# Side-chain swaps in a helical minibinder for TsaE

The most distinctive feature of this site is a loop phenylalanine on the target, the second of two that flank an asparagine. The target is the tRNA threonylcarbamoyladenosine biosynthesis protein TsaE from the Patescibacteria group, possibly a single domain of it. The binder is a 66-residue minibinder.

Target sequence: MKIISRSLAETEKFAQDFVAKLIPKKDEATLVALSGELGSGKTTFVQCVARTLGVQENITSPTFVIMKKFSIFNFQFSNLYHLDAYRLERGEELAKLGLEEIVAEPRNLIFLEWPENVKNVLPKDIPKISFEFIDENTRKIVL

Starting design: NSSPLAKLSEKEKEILLKILAIPFEKVMDALEKIRKEKGMSDEEAEEISPEIRYAFNVMAIAINLN

That phenylalanine is the target's Phe75. In the starting model, the binder's Phe24 on helix 1 and Phe56, Asn57 and Ala60 on helix 2 all meet it. Helix 1 also runs past the target's Phe73, while helix 2 lies along Val19 and Ala20 and reaches the loop residues Ile23 and Pro24.

Nothing here is measured: the structures are modelled, and each change in binding reflects how a structure prediction model scores that variant's interface. Whether any of these designs binds in reality is unknown. Each variant is built on the incumbent, the best design so far, and replaces it only if it is predicted to be better. The starting design is the first incumbent.

## 1. E14Y, N64L and L65S

This variant makes three swaps, E14Y on helix 1 with N64L and L65S on helix 2. Together they are predicted to be severely damaging, and the incumbent stays. Before the change, the binder's Glu14 rests on the target's Phe73, and Leu65 touches Gln16. Asn64 hydrogen-bonds through its side chain to the backbone of Thr52 and lies against Leu53 and Gly54. The variant is not docked with confidence, so its new contacts cannot be read. One likely factor is that leucine's side chain cannot hydrogen-bond as asparagine's does, but the three effects are not separated.

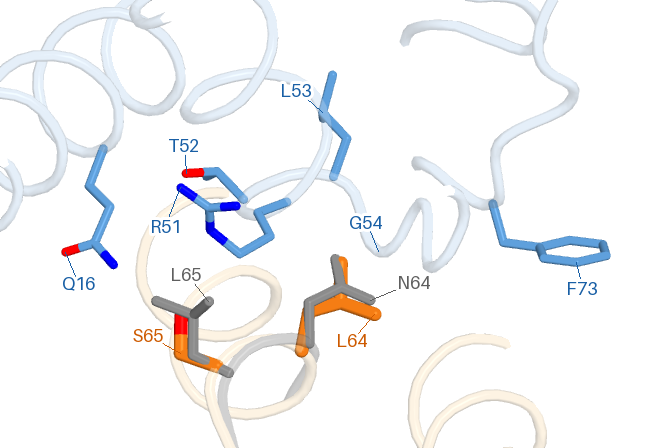
Close-up of N64L and L65S near the target's Gln16, Thr52, Leu53 and Gly54, with the old side chains gray, the new ones orange and the target's residues blue. These views use one predicted model apiece and draw its polar contacts as dashes; some don't hold up in repeat predictions, and the text doesn't count them.

## 2. E14Y, L17Y and R53F

Here E14Y and L17Y place two tyrosines on helix 1, and R53F changes helix 2. Predicted binding is greatly reduced, so the incumbent is kept. Glu14 and Leu17 both sit against the target's Phe73. Arg53 covers Ile23, Pro24 and Gln76 and also hydrogen-bonds to Gln76. The model gives no trustworthy placement for the new side chains. Phenylalanine cannot make Arg53's hydrogen bond, which may contribute, though the tyrosines could matter as much.

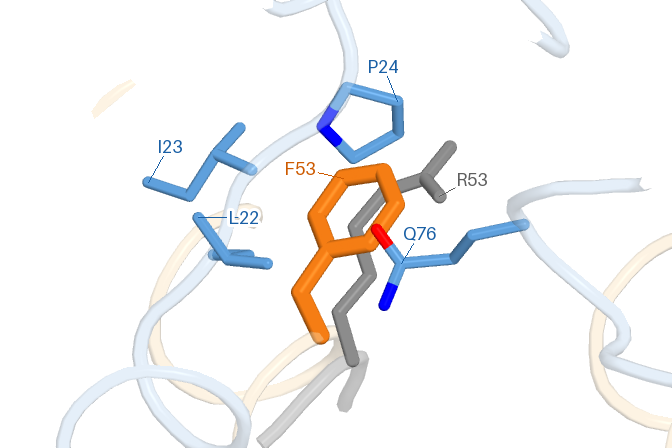
Close-up of R53F near the target's Ile23, Pro24 and Gln76.

## 3. P50A

The single swap P50A lies on helix 2. It comes out ahead in the prediction and becomes the incumbent. Pro50 rests on the target's Ile23, and the smaller alanine keeps only a marginal contact there. Elsewhere, the binder's Ala21 now meets Phe75 and Leu65 reaches Arg51. The inference is that these gains outweigh the lost contact, perhaps through a small shift of the binder, but the contacts alone do not prove it.

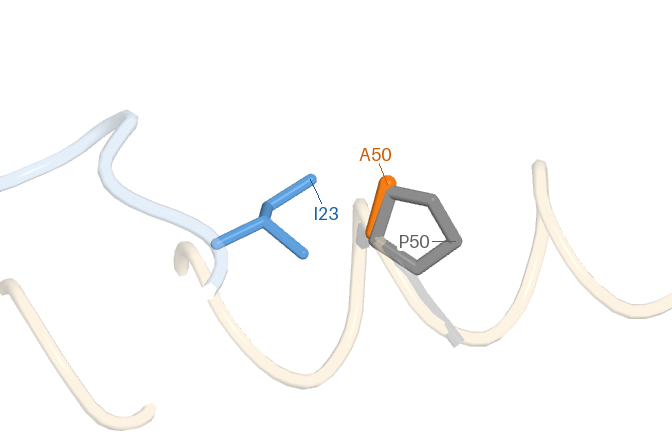
Close-up of P50A beside the target's Ile23.

## 4. E10L

E10L exchanges a charged side chain on helix 1 for a greasy one. Predicted binding is essentially unchanged, and the swap is not carried forward. Glu10 hydrogen-bonds to the target's Gln56, whereas Leu10 simply lies against it. A plausible reading is that the nonpolar contact makes up for the lost hydrogen bond.

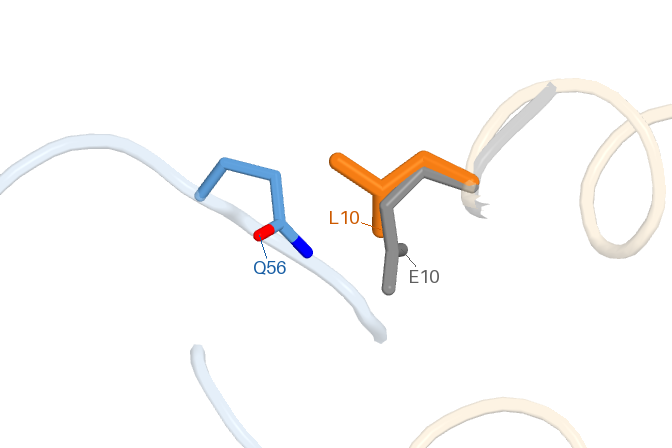
Close-up of E10L beside the target's Gln56.

## 5. N57W

N57W puts a large aromatic ring in the middle of helix 2. The swap is predicted to impair binding severely, and the incumbent stands. The side chain of Asn57 hydrogen-bonds to the backbone of the target's Ala20 and Leu22 and to the side chain of Gln76, while also touching Ala20 and Phe75. With tryptophan, no reliable docking emerges. Tryptophan is far bulkier and cannot reproduce that set of polar contacts, which probably explains the drop.

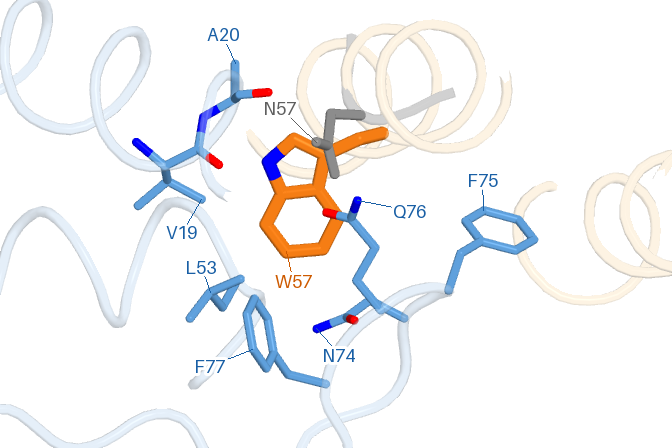
Close-up of N57W near the target's Ala20, Phe75 and Gln76.

## 6. A60G, I61F and L65F

Three helix 2 swaps come together: A60G, I61F and L65F. The variant falls far behind in the prediction, leaving the incumbent in place. Ala60 touches the target's Phe75. Ile61 nestles against Val19, Ala20 and Thr52, and Leu65 contacts Gln16, Arg51 and Thr52. None of the replacements can be located with confidence. Two phenylalanines may be too large for these close-fitting positions, but the variant does not show which swap does the harm.

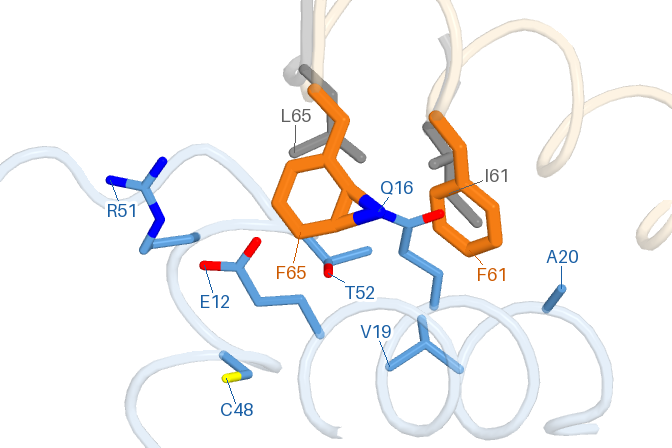
Close-up of I61F and L65F near the target's Gln16, Val19, Ala20 and Thr52.

## 7. F56V

F56V trims an aromatic side chain on helix 2. It is predicted to be strongly damaging and is dropped. Phe56 lies against the target's Phe75, and Val56 still does. Around it, however, Asn57 loses its hydrogen bond to the backbone of Leu22, and Ala60 loses Phe75. Valine is smaller and has no ring, so it probably fills the space beside Phe75 less well.

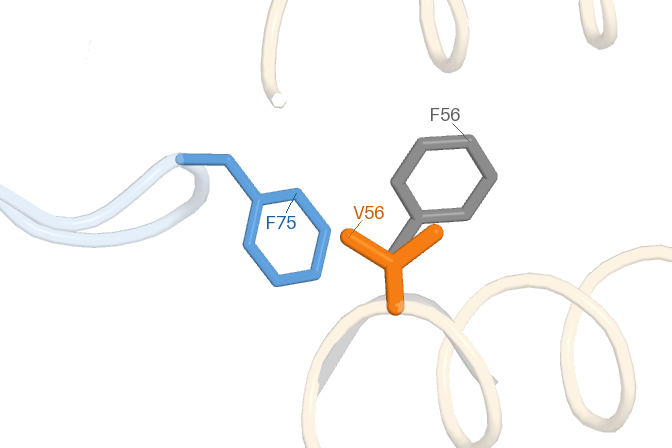
Close-up of F56V beside the target's Phe75.

## 8. V58T

V58T is a swap between side chains of similar size on helix 2. It is predicted to be tolerated, with no real change, so the incumbent remains. Val58 has only a marginal contact with the target's Ala20, and Thr58 has no lasting one. A position this lightly engaged would be expected to matter little.

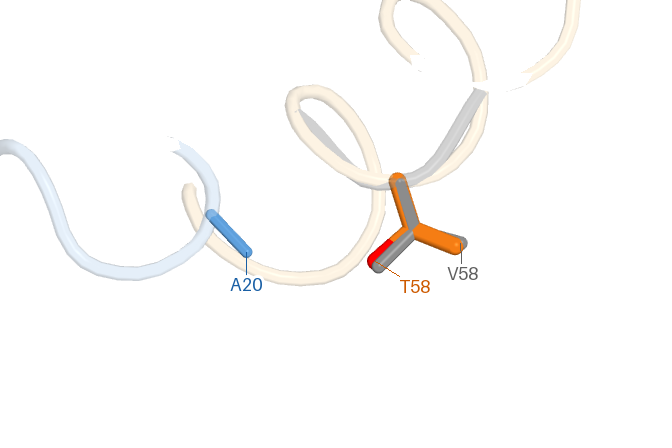
Close-up of V58T near the target's Ala20.

## 9. A50V, F56L and N64F

This variant combines A50V, F56L and N64F, all on helix 2. It is expected to reduce affinity greatly, and the incumbent is retained. Ala50 lies at the edge of the target's Ile23, Phe56 covers Phe75, and Asn64 hydrogen-bonds to the backbone of Thr52. The docking is too uncertain to show what replaces them. Losing both an aromatic ring at 56 and a polar side chain at 64 is a reasonable suspicion, not an isolated cause.

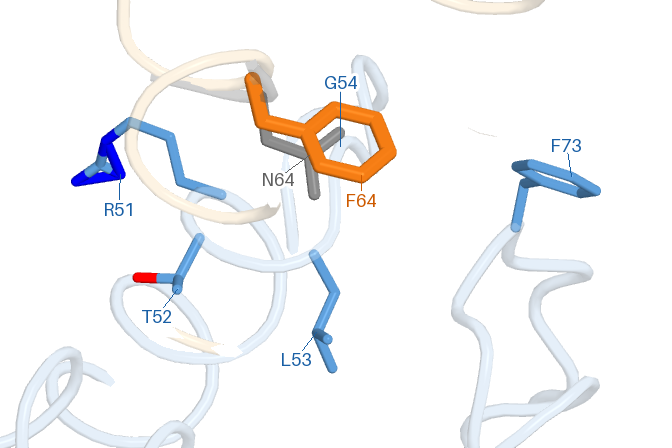
Close-up of N64F near the target's Thr52, Leu53 and Gly54.

## 10. E10S, K18R and F24W

All three swaps, E10S, K18R and F24W, fall on helix 1. Predicted binding is reduced, though less drastically than in the worst variants, and the incumbent holds. Ser10 loses the target's Gln56, and Arg18 loses Phe73. Trp24 stays against Phe75, as Phe24 did. Nearby, Glu14 and Leu17 let go of Phe73 and Ala21 of Phe75, while Ile61 gains Gln16. The larger ring at 24 may push helix 1 outward, but the other two swaps could share the blame.

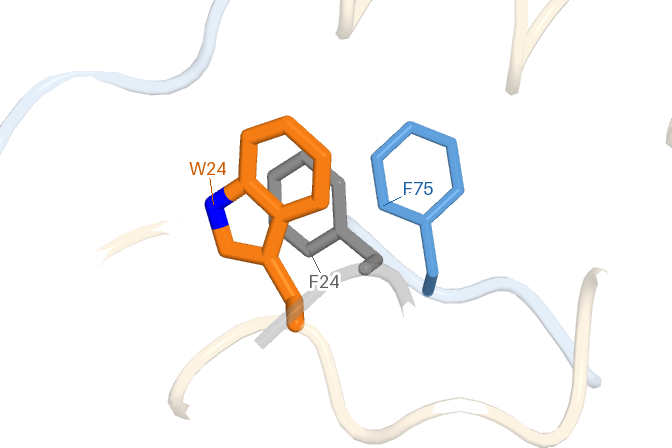
Close-up of F24W beside the target's Phe75.

## 11. E10L, R53H and L65V

E10L returns, now joined by R53H and L65V on helix 2. The trio is predicted to be advantageous and becomes the incumbent. Leu10 lies against the target's Gln56. His53 keeps what Arg53 had, contact with Ile23 and Pro24 and a hydrogen bond to Gln76. Val65 touches Gln16 and Thr52 only lightly, but Ile61 gains Gln16 and Asn64 gains Thr52. Since E10L alone was neutral, the benefit probably needs R53H, L65V or both. Histidine is smaller than arginine yet still polar, which fits the retained hydrogen bond.

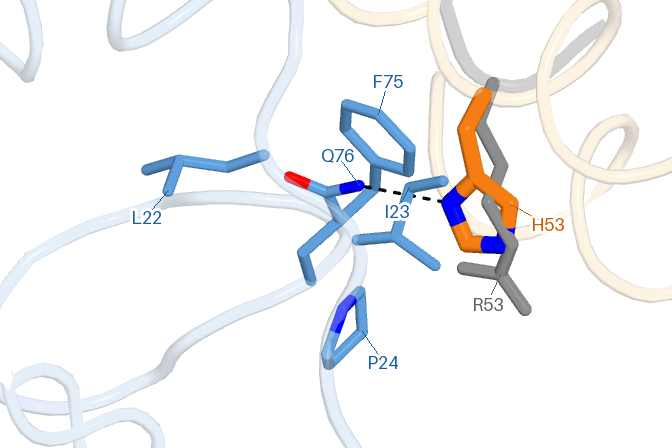
Close-up of R53H near the target's Ile23, Pro24 and Gln76.

## 12. Y54E, F56L and A60T

Y54E, F56L and A60T change three contact positions on helix 2. Predicted binding is very much worse, and the incumbent stays. Tyr54 lies over the target's Ala20 and Lys21, while Phe56 and Ala60 meet Phe75. The variant yields no dependable pose. Two aromatic rings vanish at once, a likely part of the problem, although A60T may add to it.

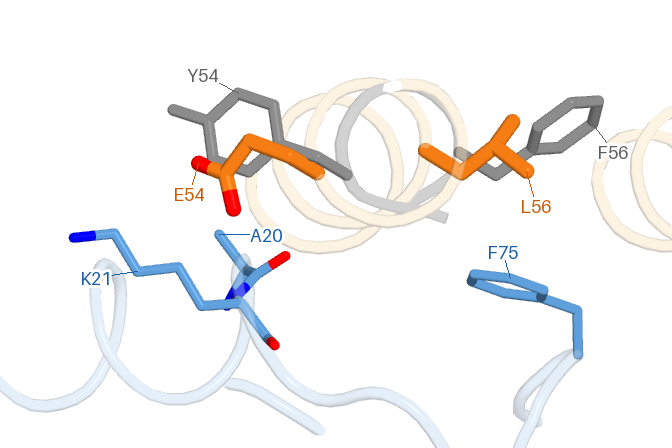
Close-up of Y54E and F56L near the target's Ala20, Lys21 and Phe75, with the variant laid onto the earlier design's pose.

## 13. L10T, Y54W and A60W

This variant pairs L10T on helix 1 with Y54W and A60W on helix 2. It is predicted to be highly damaging and is not kept. Thr10 loses the target's Gln56, and Trp54 keeps Ala20 but not Lys21. Trp60 touches both Asn74 and Phe75, more than Ala60 did, and His53 now also rests on Gln76. Even so, Glu14 loses Phe73, Ala21 loses Phe75 and Asn64 loses its contact with Thr52. The bulk of Trp60 may wedge the surfaces apart, though the swaps are not separated.

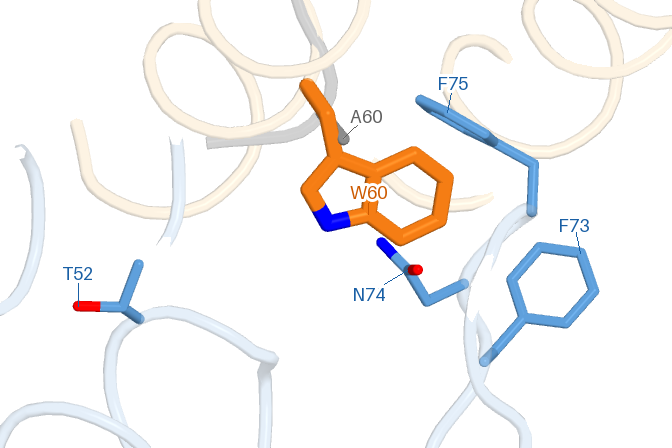
Close-up of A60W near the target's Asn74 and Phe75.

## 14. E14D, F24L and I61M

E14D and F24L alter helix 1, and I61M alters helix 2. The combination lands far behind in the prediction, so nothing changes in the incumbent. Glu14 sits on the target's Phe73, Phe24 on Phe75, and Ile61 among Gln16, Val19, Ala20 and Thr52. No new contact can be assigned reliably. Leu24 lacks the aromatic ring that faces Phe75, a possible contributor among three.

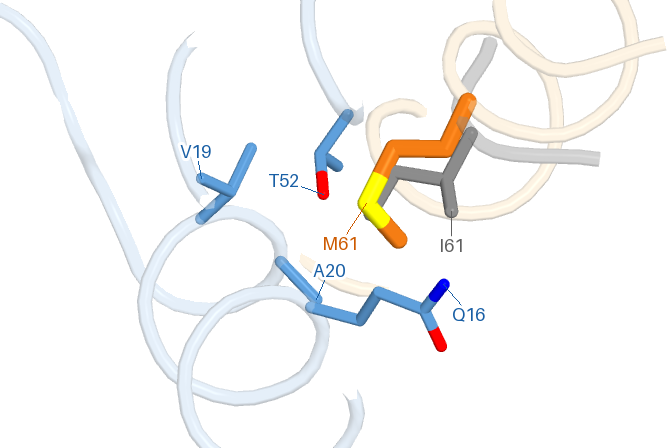
Close-up of I61M near the target's Gln16, Val19, Ala20 and Thr52.

## 15. E14K

E14K reverses a charge on helix 1. On its own it is predicted to impair binding, and the incumbent is unchanged. Lys14 still lies against the target's Phe73, but the binder's Lys18 no longer does. Two positive side chains on the same stretch of helix may repel each other, which would suit that loss.

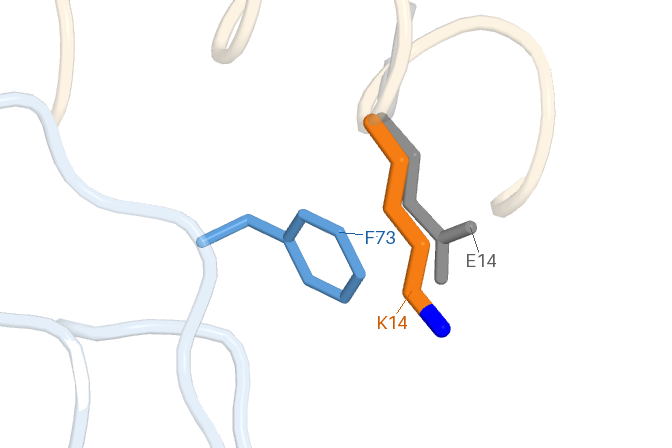
Close-up of E14K beside the target's Phe73.

## 16. F56W

F56W keeps an aromatic side chain on helix 2 but enlarges it. It is expected to reduce affinity sharply, and the incumbent remains. Trp56 loses the target's Phe75 and only grazes Gln76. Phe24 gains Gln76, Ile61 gains Phe75, and Asn64 hydrogen-bonds to the backbone of Leu53. Against that, Leu10 loses Gln56, and both Glu14 and Lys18 lose Phe73. Tryptophan is probably too big here, so the binder settles differently.

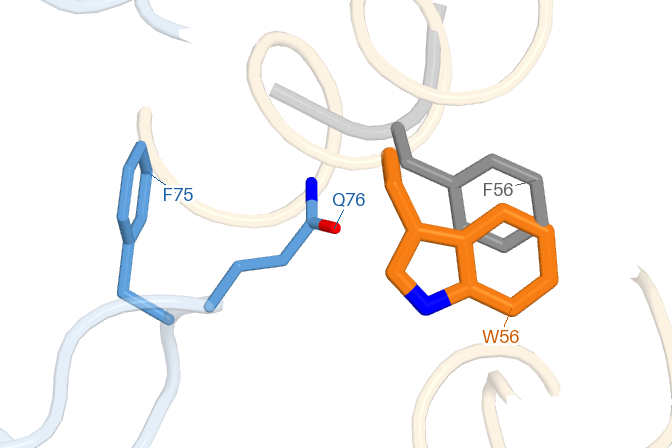
Close-up of F56W near the target's Phe75 and Gln76.

## 17. K11E, E14K and P23I

E14K appears again, this time with K11E and P23I, all on helix 1. The variant is predicted to improve binding and becomes the incumbent. Lys14 rests on the target's Phe73, as Glu14 did. Positions 11 and 23 have no steady target contact before or after, and Asn64 loses its contact with Thr52 while keeping its hydrogen bond there. Because E14K alone was unfavorable, K11E, P23I or the pair must more than offset it in the prediction. Glu11 may balance the added positive charge, but the contacts do not settle this.

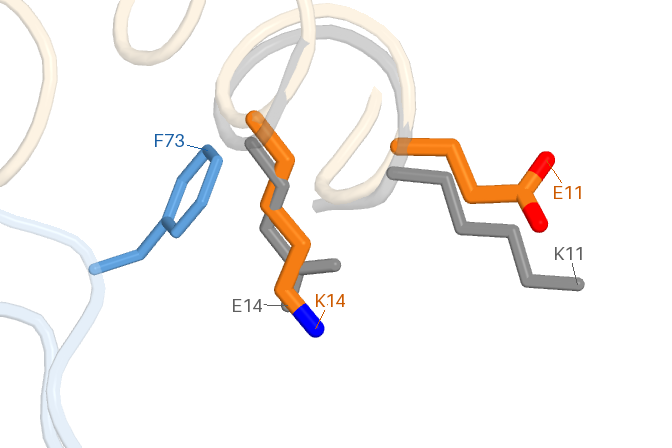
Close-up of E14K and K11E near the target's Phe73.

## 18. F56I

F56I replaces the ring on helix 2 with a branched nonpolar chain. Predicted binding is severely reduced, and the incumbent stays. Phe56 covers the target's Phe75, whereas the isoleucine variant has no dependable pose. Isoleucine is greasy but not aromatic, so nonpolar character alone seems insufficient here.

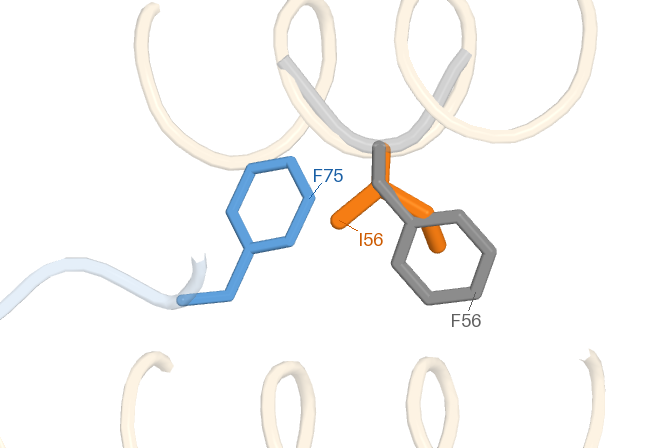
Close-up of F56I beside the target's Phe75.

## 19. I61Q

I61Q brings a polar side chain to helix 2. It is predicted to be profoundly damaging, and the incumbent is kept. Ile61 lies among the target's Gln16, Val19, Ala20 and Thr52, and the glutamine variant cannot be docked with confidence. Burying a polar group against Val19 and Ala20 is probably costly.

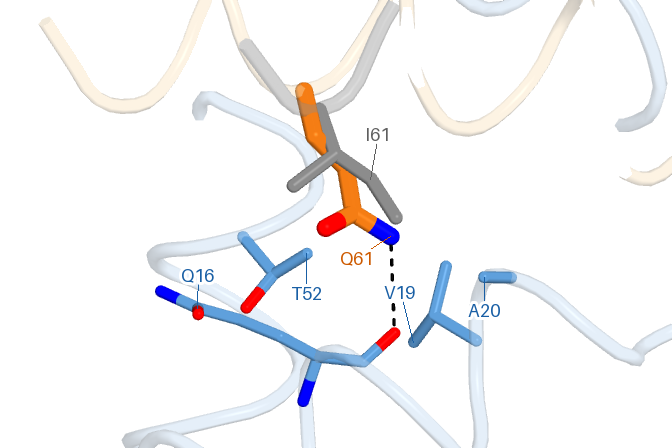
Close-up of I61Q near the target's Gln16, Val19, Ala20 and Thr52.

## The final design

The overall best is the design from variant 17, which carries E10L, K11E, E14K, P23I, P50A, R53H and L65V. It is predicted to bind far better than the starting design, and its modelled interface is confident.

Final design: NSSPLAKLSLEEKKILLKILAIIFEKVMDALEKIRKEKGMSDEEAEEISAEIHYAFNVMAIAINVN

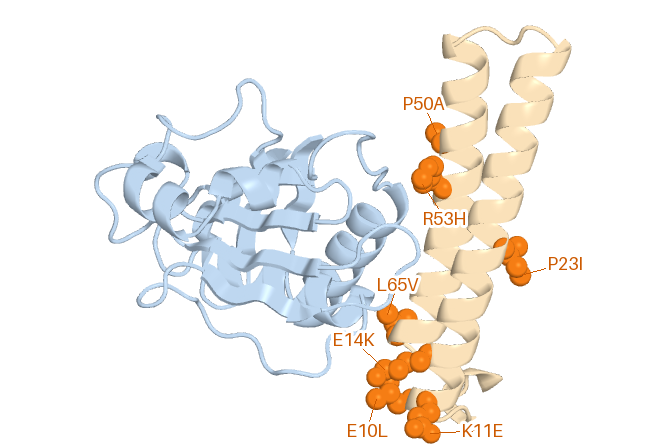
The whole final complex, with the target pale blue, the binder pale orange and the side chains that differ from the start shown as orange spheres.

## What this target wants from a binder

The predictions favor a phenylalanine at binder position 56, against the target's Phe75. Valine, isoleucine and tryptophan each fail there alone, so both the ring and its size appear to matter. Phe24 supports the same contact; its replacements fared poorly, but only in combinations.

Asn57 is the polar anchor, hydrogen-bonding to the target's backbone around Ala20 and to Gln76, and tryptophan does not replace it. Asn64 plays a similar part at Thr52, though its nonpolar replacements were only tried alongside other swaps.

Position 61 wants a nonpolar side chain for Val19 and Ala20. Glutamine fails alone, and isoleucine is the safest choice, since phenylalanine and methionine appeared only in failing combinations. Position 60 seems to want something small, and Tyr54 is best left alone, with the same caution about combined swaps.

At the edges there is more freedom. Position 50 favors alanine over proline. Position 53 should stay polar to reach Gln76, and histidine serves in a successful combination. Leucine at 10 is neutral by itself, and valine at 65 is acceptable in good company. Lysine at 14 is favored only together with K11E and P23I, a reminder that a swap's predicted value can depend on its neighbors.

Above all, the predictions advise against resizing the ring at 56, placing bulk at 57 or putting a polar group at 61.